A methionine in a helix of the target, a carrier domain-containing protein from Leptospira, lay within reach of all three binding loops (CDRs) of the starting nanobody. All structures and outcomes described here were computed, and none was measured in an experiment.

Target: MEDKVKQIMAKVFAVDISQITEAIAPGKLKAWDSIRHMKMILALEEEFGIEFEPEEIGQMLNLKLVLNILSEKV

Starting nanobody: EVQLVESGGGLVQPGGSLRLSCTASGMKYRINNMGWYRQAPGNQRELAATINVLGLINYADSVKGRFTISRDKNTVYLQMNSLKPEDTAVYYCHLLAFRGIDDLESYWGQGTQVTVSS

Backbone model:
């Protein structure tokens, strides 16, 4: 699960997968703006066949939170 | 289809307050940004206040400290305090939303009149 999530994030943010670390967040990774955030959400929903709730979408602000929230829905 | 239901406009005296609300409803959508733009007669439509999915808020300089935007799920509110005659305008709810990963669309409300006059 984690490797696939990192692949999706790297593609959406247009960065090397090595930059997808626990340190990235909006405001820390320049590419992580609101548009690419929503593209990440939609790509994760497609890959894992799930739907995130509005409150979850706003909370998925680092790699750990993305993985934790996703793991609760799969 | 997405629908925007606006309320809260009206006539107030200078120094008064109004609270605008806008609820986005309709088919499945993913909100990226919501807020309010305003248009006075003879002027272009301008940003008043917006809030995005990451919680970033943007205010026009002319309303900072007097207007407060907030969001609860698919509803956005604009609390307008210390209103001035120059705040007189039609206030339009705006929604920027994804319908699919490459389908980002802008939606506008019908507008609500705010008039600040003695």
């Amino acid at each position: 699960m984690e490797d696939k999530v990192k692949q999706i994030m790297a593609k959406v943010f247009a960065v090397d997968i090595s930059q997808i670390t626990e340190a990235i967040a909006p405001g820390k990774l320049k590419a992580w703006d609101s548009i690419r955030h929503m593209k990440m959400i939609l790509a994760l929903e497609e890959e894992f066949g799930i739907e995130f709730e509005p409150e979850e979408i706003g909370q998925m602000l680092n790699l750990k939170l993305v993985l934790n929230i996703l793991s609760e829905k799969v | 289809e997405v629908q925007l239901v606006e309320s809260g406009g009206g006539l107030v005296q200078p120094g008064g307050s109004l609270r605008l609300s806008c609820t986005a409803s309709g088919m499945k959508y993913r909100i990226n940004n919501m807020g309010w733009y305003r248009q006075a007669p003879g002027n272009q439509r301008e940003l008043a206040a917006t809030i995005n999915v990451l919680g970033l808020i943007n205010y026009a300089d002319s309303v900072k400290g007097r207007f407060t935007i907030s969001r609860d799920k698919n509803t956005v509110y604009l609390q307008m305090n210390s209103l001035k005659p120059e705040d007189t305008a039609v206030y339009y709810c705006h929604l920027l939303a994804f319908r699919g990963i490459d389908d980002l669309e802008s939606y506008w409300g019908q507008g609500t009149q705010v008039t600040v006059s003695s």

Numbering runs sequentially along each chain, without an antibody scheme. The target's methionine, M38, was met by the binder's R30 and N32 in CDR1, V53 in CDR2 and F98 in CDR3. Around it, the binder's K28, R30 and D102 formed salt bridges with the target's E51, E45 and K39, respectively. Each trial mutated the best design so far, called the incumbent, and all mutations were in the binder.

## Trial 1: CDR2 and CDR3

L54Q + L104F was predicted to be strongly deleterious. In CDR2, L54 had rested against the target's P26, D33, S34 and H37, while L104 in CDR3 lay on the target's I35. The mutant could not be placed reliably, leaving it unclear whether the polar glutamine or the larger ring was responsible.

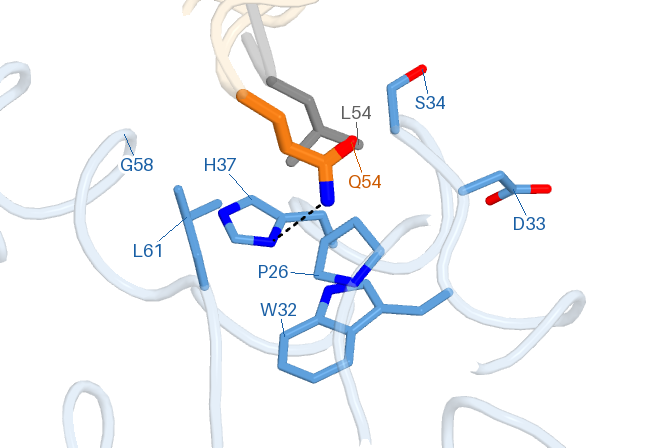
L54Q beside the target's P26, D33, S34 and H37, with the old side chain gray, the new one orange and target residues blue. Dashes in these pictures mark polar contacts in a single prediction; the description keeps to bonds found in a majority of the models.

## Trial 2: Positions 30 and 52

R30Y + N52D outperformed the starting design in silico and became the incumbent. The tyrosine exchanged arginine's salt bridge to the target's E45 for a hydrogen bond, kept M38, and added nonpolar contact with L42. D52 lay against the target's S34, as asparagine had. An aromatic ring with a polar tip plausibly suited this border between hydrophobic and acidic surface, although either mutation could have contributed.

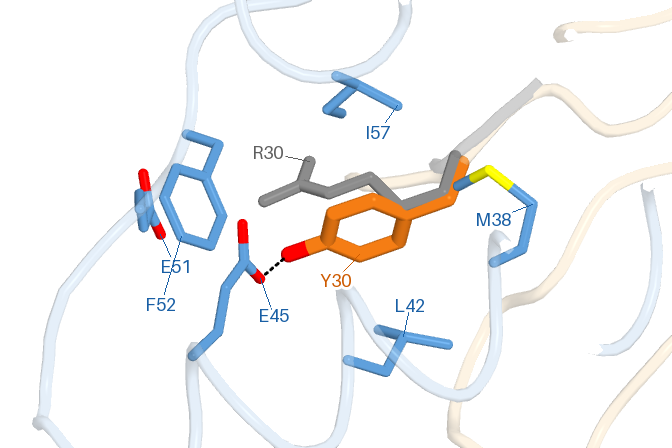
R30Y near the target's M38, L42 and E45.

## Trial 3: Positions 54 and 100

L54S + G100L underperformed badly in silico. Serine offered little to replace leucine's coverage of the target's P26 and H37, and the new CDR3 leucine added bulk where glycine had only grazed the target's L42. No dependable binding geometry emerged to distinguish these possibilities.

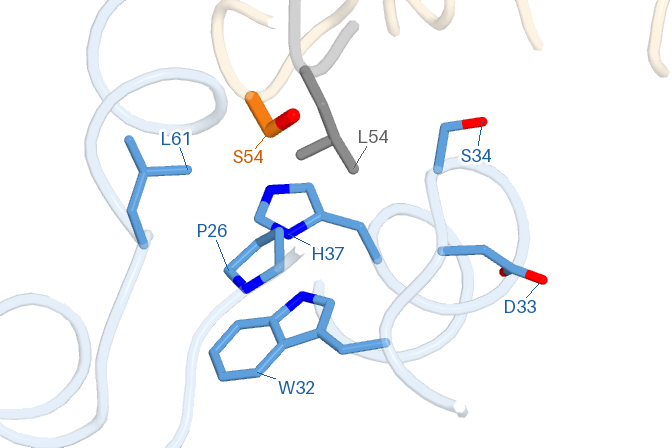
L54S with the target's P26, D33, S34 and H37.

## Trial 4: Positions 31 and 53

A large deleterious effect was predicted for I31V + V53Y. Residue 31 lost its faint contact with the target's M38. Y53 gave up valine's contact with S34 but extended to the target's I57 and G58 and hydrogen-bonded to the backbone of P54. The binder's D52 also gained a hydrogen bond to S34, so the contacts did not explain the decline.

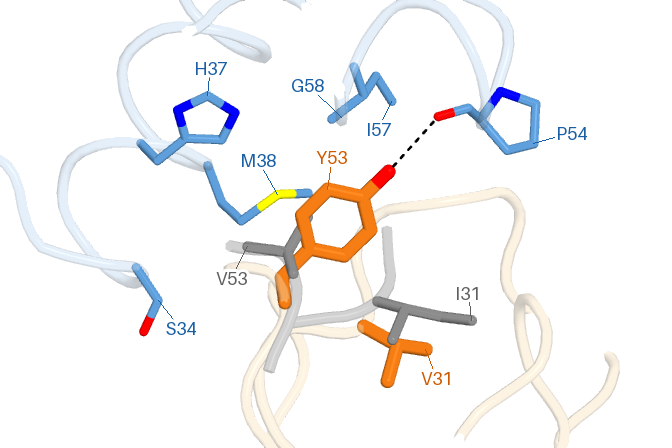
V53Y and I31V, shown with the target's H37, M38, P54, I57 and G58.

## Trial 5: Positions 30 and 53

With Y30V + V53T, the design fell far below the incumbent in silico. Valine was probably too short to span the target's M38, L42 and E45 as tyrosine had, and threonine put a hydroxyl where V53 had met S34, H37 and M38. The modelled complex was too uncertain to confirm either explanation.

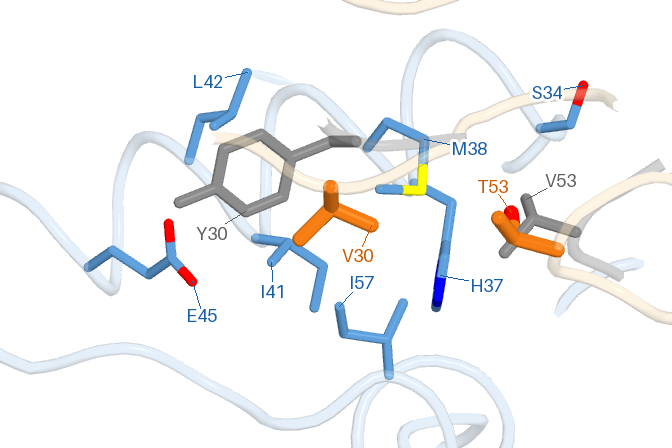
V53T and Y30V among the target's H37, M38, L42 and E45.

## Trial 6: Within CDR1

K28L + N32D was predicted to be highly deleterious. Leucine could not preserve lysine's salt bridge to the target's E51, and aspartate placed a charge where N32 had hydrogen-bonded to S34 and leaned on M38. Both changes made the binder more negative, perhaps unhelpfully near an acidic patch, but no reliable placement was found.

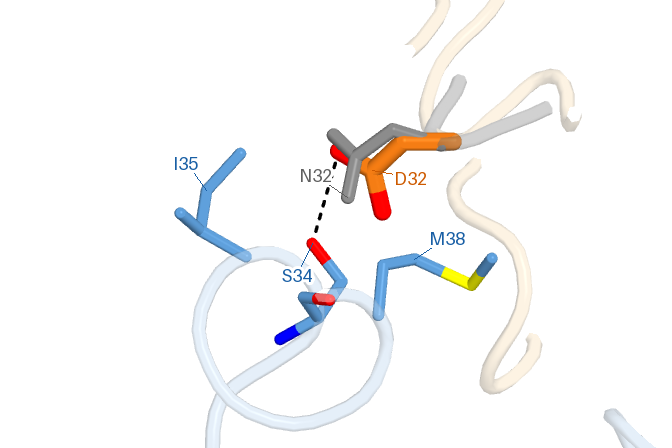
N32D next to the target's S34, I35 and M38.

## Trial 7: Within CDR3

The pair I101V + D102W underperformed by a wide margin in silico. I101 had covered the target's K39, L42 and A43, whereas the shorter valine retained only L42. Tryptophan lay against K39 without aspartate's salt bridge, and the binder's F98 lost contact with that lysine. Lost packing and lost charge pairing were both plausible causes.

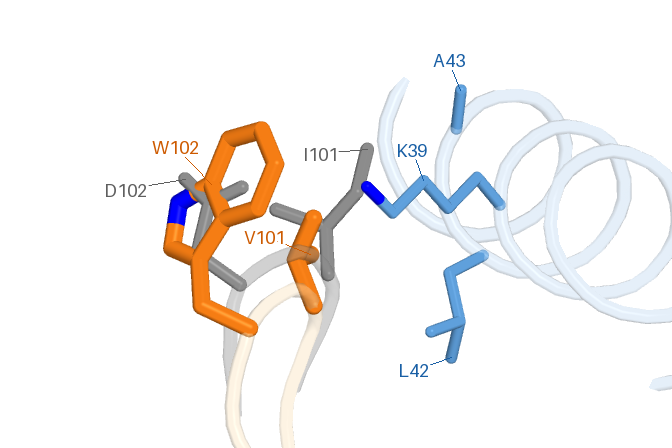
I101V and D102W facing the target's K39, L42 and A43.

## Trial 8: Positions 101 and 104

I101N + L104I was also predicted to be strongly deleterious. Asparagine merely brushed the target's L42, giving up isoleucine's broader coverage. Residue 104 was marginal against the target's I35 before and after, while the binder's F98 lost its contact there. Together with trial 7, this suggested that position 101 needed a sizeable hydrophobic side chain.

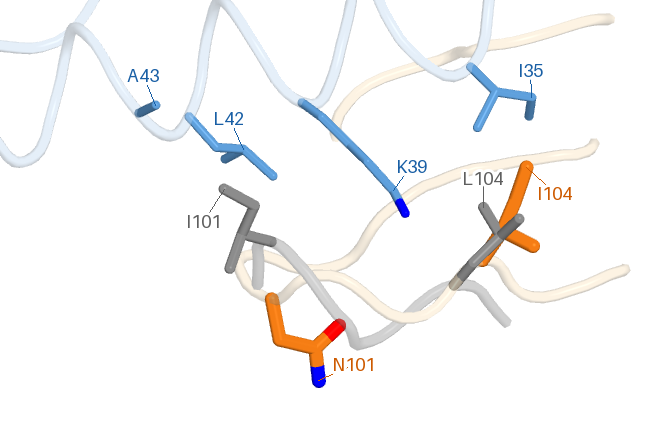
I101N and L104I with the target's I35, K39, L42 and A43.

## Trial 9: Positions 30 and 52

Y30F + D52N markedly underperformed the incumbent in silico. Phenylalanine still lay along the target's M38, L42 and E45 but lacked the hydroxyl that had bonded to E45. Residue 52 stayed against S34. The missing hydrogen bond was the visible difference, though the removal of aspartate's charge could also have mattered.

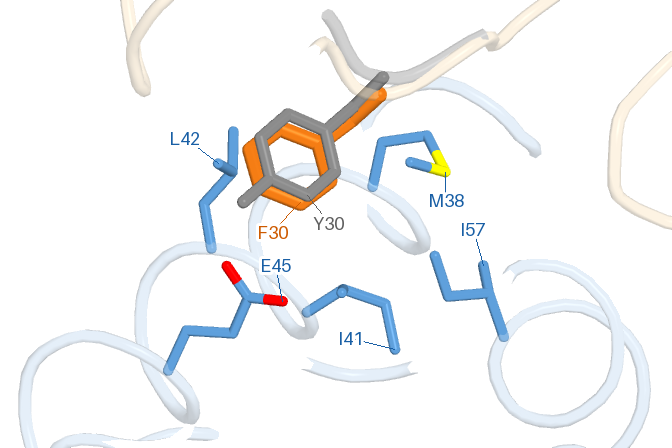
Y30F alongside the target's M38, L42 and E45.

## Trial 10: Positions 31 and 33

I31V + N33G was predicted to be beneficial, and both mutations were carried forward. Residue 31 still only skimmed the target's M38, and residue 33 made no consistent contact in either form. Nearby, the binder's N32 gained the target's I35, while V53 lost H37. Any benefit was probably indirect, perhaps because glycine let CDR1 settle differently.

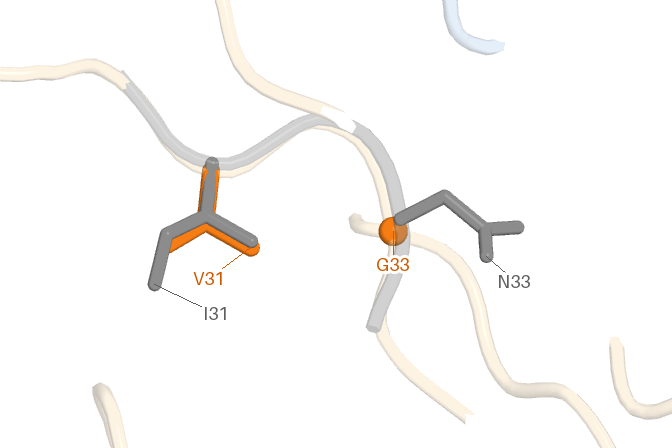
I31V and N33G, with no target residue close enough to be drawn.

## Trial 11: Positions 30 and 98

In silico, Y30F + F98L performed far worse than the new incumbent. F30 kept only the target's L42, losing M38 and the bond to E45. F98 had stretched across the target's I35, M38, K39 and L42, but leucine reached just M38 and K39. Both mutations thus thinned the coverage of the hydrophobic helical face.

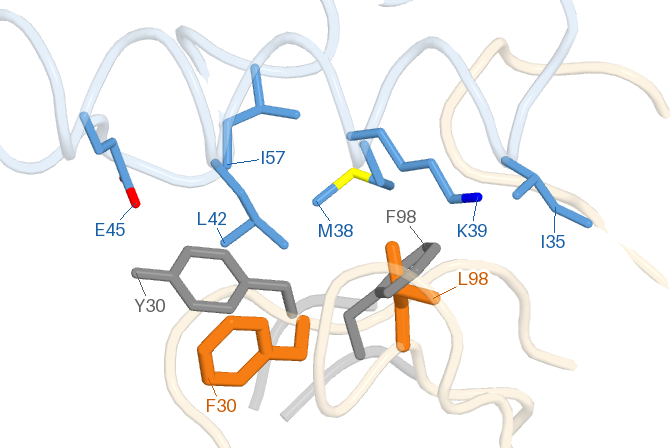
Y30F and F98L against the target's I35, M38, K39, L42 and E45.

## Trial 12: Positions 32 and 102

The prediction for N32Y + D102Q was severely deleterious. N32 had sat against the target's S34, I35 and M38, where a tyrosine may have been too large. Glutamine removed the charge that had paired with the target's K39. Without a trustworthy model of the complex, both explanations remained conjectures.

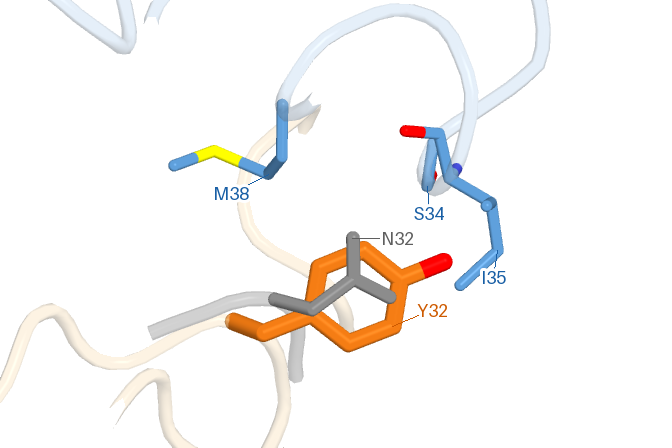
N32Y by the target's S34, I35 and M38.

## Trial 13: Positions 31 and 32

V31I + N32P underperformed in silico, though less drastically. The restored isoleucine hardly reached the target's M38. Proline preserved asparagine's contacts with S34, I35 and M38 but lost the hydrogen bond to S34. Its constrained backbone may have been unfavorable in CDR1, although the reversal at position 31 confounded that reading.

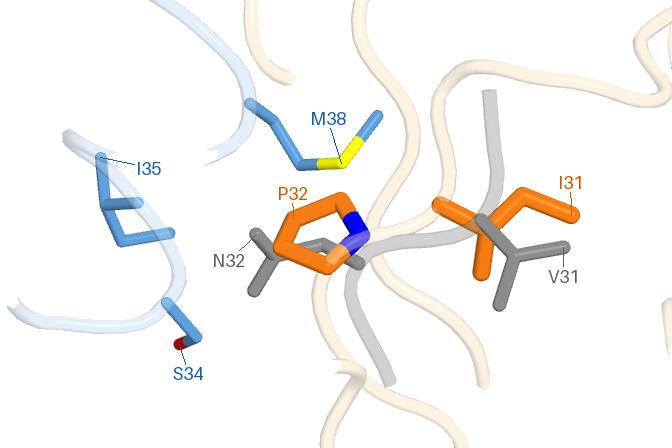
N32P and V31I near the target's S34, I35 and M38.

## Trial 14: Positions 32 and 100

N32D + G100L was predicted to be strongly deleterious. Aspartate retained asparagine's contacts and added a hydrogen bond to the backbone of the target's I35, while L100, like glycine, scarcely met L42. The contacts offered no explanation. Burying a charge beside I35 and M38 may have been costly, as may replacing a flexible glycine.

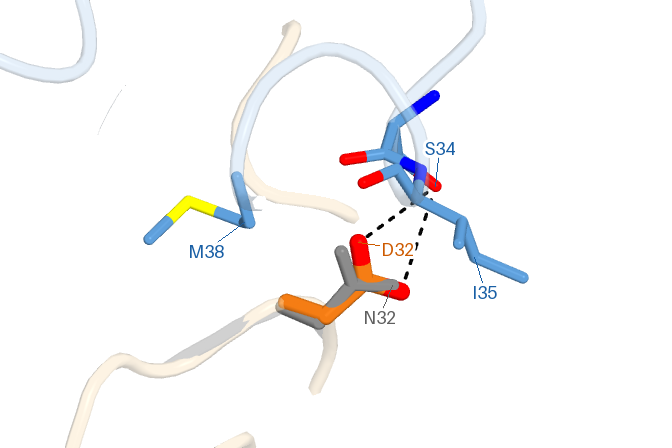
N32D adjoining the target's S34, I35 and M38.

## Trial 15: Positions 32 and 53

N32V + V53Y outperformed the incumbent in silico and replaced it. V32 gave up the hydrogen bond to the target's S34 but kept a largely nonpolar fit against S34, I35 and M38. Y53 extended beyond valine's reach to H37, I57 and G58, bonding to the backbone of G58 and, through its own backbone, to S34.

Elsewhere, the binder's Y30 gained the target's I41 and D52 bonded to S34, while CDR3 lost contacts, including the D102 salt bridge to K39. Since V53Y had been part of the decline in trial 4, its value may have depended on V32, G33 or both.

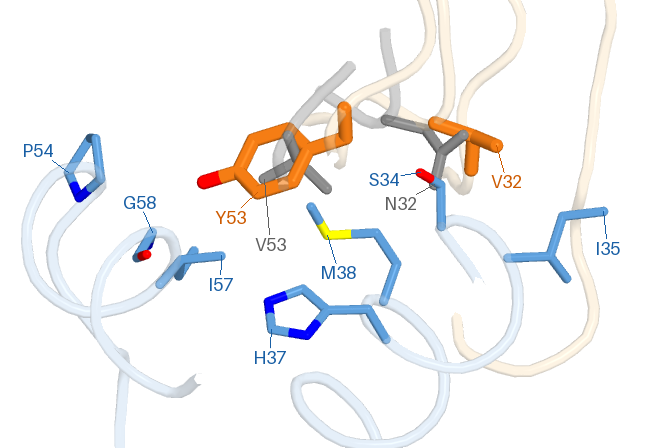
V53Y and N32V with the target's S34, I35, H37, M38, I57 and G58.

## Trial 16: Positions 31 and 100

V31T + G100S was predicted to be neutral, and the incumbent was retained. Before and after, these positions made only glancing contact with the target's M38 and L42, respectively, which probably explained their tolerance of small polar side chains. The binder's K28 gained a hydrogen bond to the backbone of the target's F52 without evident benefit.

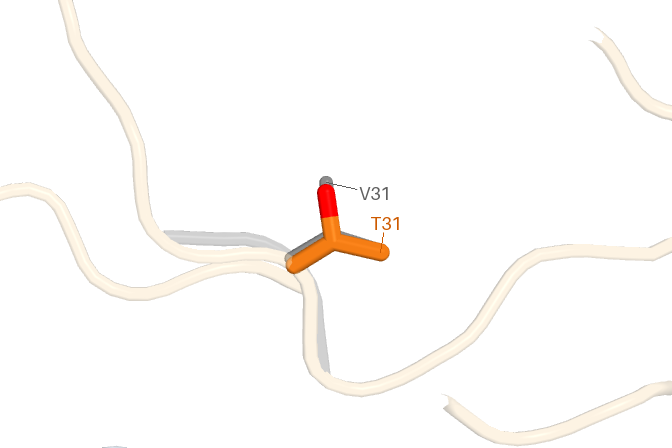
V31T, with no target residue near enough to be shown.

## Trial 17: Within CDR2

D52F + L54E underperformed heavily in silico. Phenylalanine lost aspartate's hydrogen bond to the target's S34 and made little contact. E54 bonded to S34 but abandoned leucine's contacts with P26, W32, D33 and H37, possibly repelled by the acidic D33. The return of the binder's D102 salt bridge did not compensate.

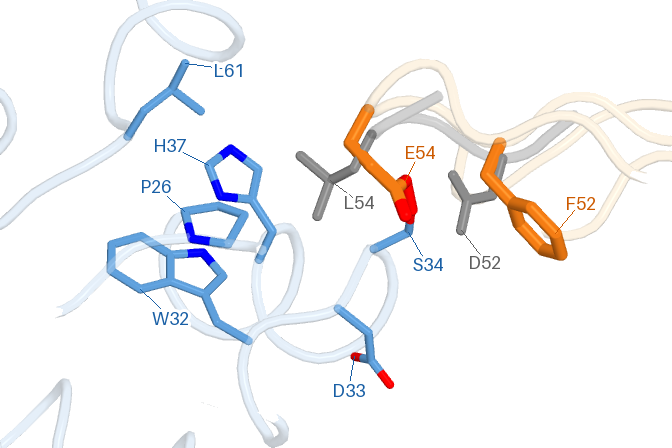
L54E and D52F beside the target's P26, W32, D33, S34 and H37.

## Trial 18: Positions 52 and 98

D52N + F98L was predicted to be deleterious, by a more moderate margin. N52 kept the hydrogen bond to the target's S34, but L98 no longer reached I35. The binder's I101 left L42 and A43 for K39, and D102 regained its salt bridge. Reduced hydrophobic coverage was a plausible cause, though the lost charge at position 52 could have contributed.

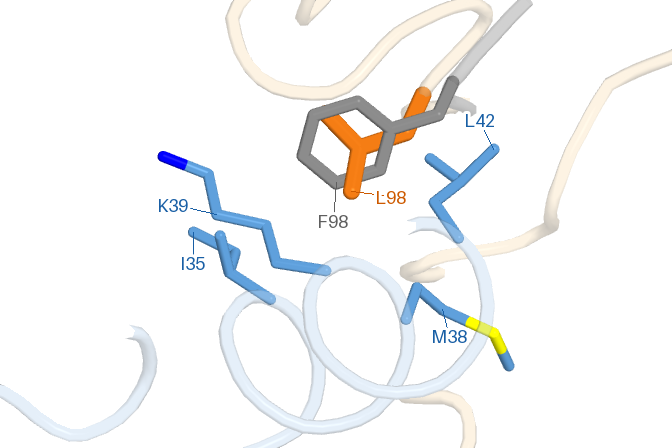
F98L over the target's I35, M38, K39 and L42.

## What the predictions favored

The best design came from trial 15 and carried R30Y + I31V + N32V + N33G + N52D + V53Y. It far outperformed the starting nanobody in silico, with a confidently modelled interface.

Final nanobody: EVQLVESGGGLVQPGGSLRLSCTASGMKYYVVGMGWYRQAPGNQRELAATIDYLGLINYADSVKGRFTISRDKNTVYLQMNSLKPEDTAVYYCHLLAFRGIDDLESYWGQGTQVTVSS

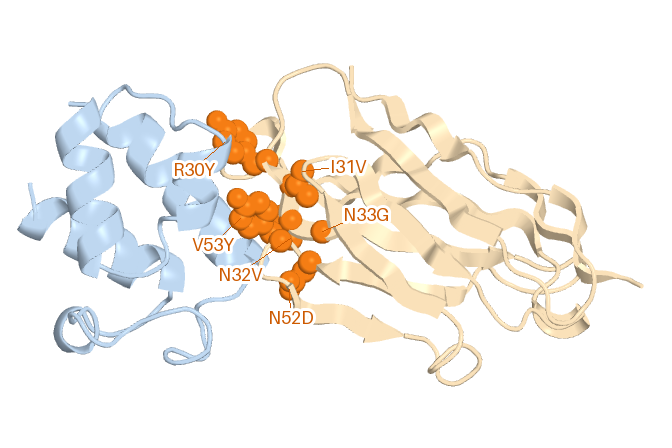
The final complex, with the target pale blue, the binder pale orange and the side chains that differ from the start as orange spheres.

The predictions favored hydrophobic coverage around the target's M38, edged with polar bonds, although paired mutations left individual contributions uncertain. In CDR1, this meant a tyrosine at position 30 to cover M38, I41 and L42 while bonding to E45, and a compact valine at 32, with glycine beside it at 33. The binder's K28 remained paired with the target's E51.

In CDR2, the favored arrangement was aspartate at 52 bonded to the target's S34, tyrosine at 53 reaching I57 and G58 when accompanied by that CDR1, and leucine at 54 against P26, W32 and H37. In CDR3, an aromatic F98 and a hydrophobic I101 covered the helical face from I35 to A43. The salt bridge to K39 was dispensable in the final design, and positions 31 and 100 tolerated small polar residues.

The changes to avoid, judging from the pairs that underperformed, were loss of the hydroxyl at binder position 30, polar or charged residues at 54, smaller side chains at 98 or 101, aspartate, proline or tyrosine at 32, asparagine or phenylalanine at 52, and leucine at 100.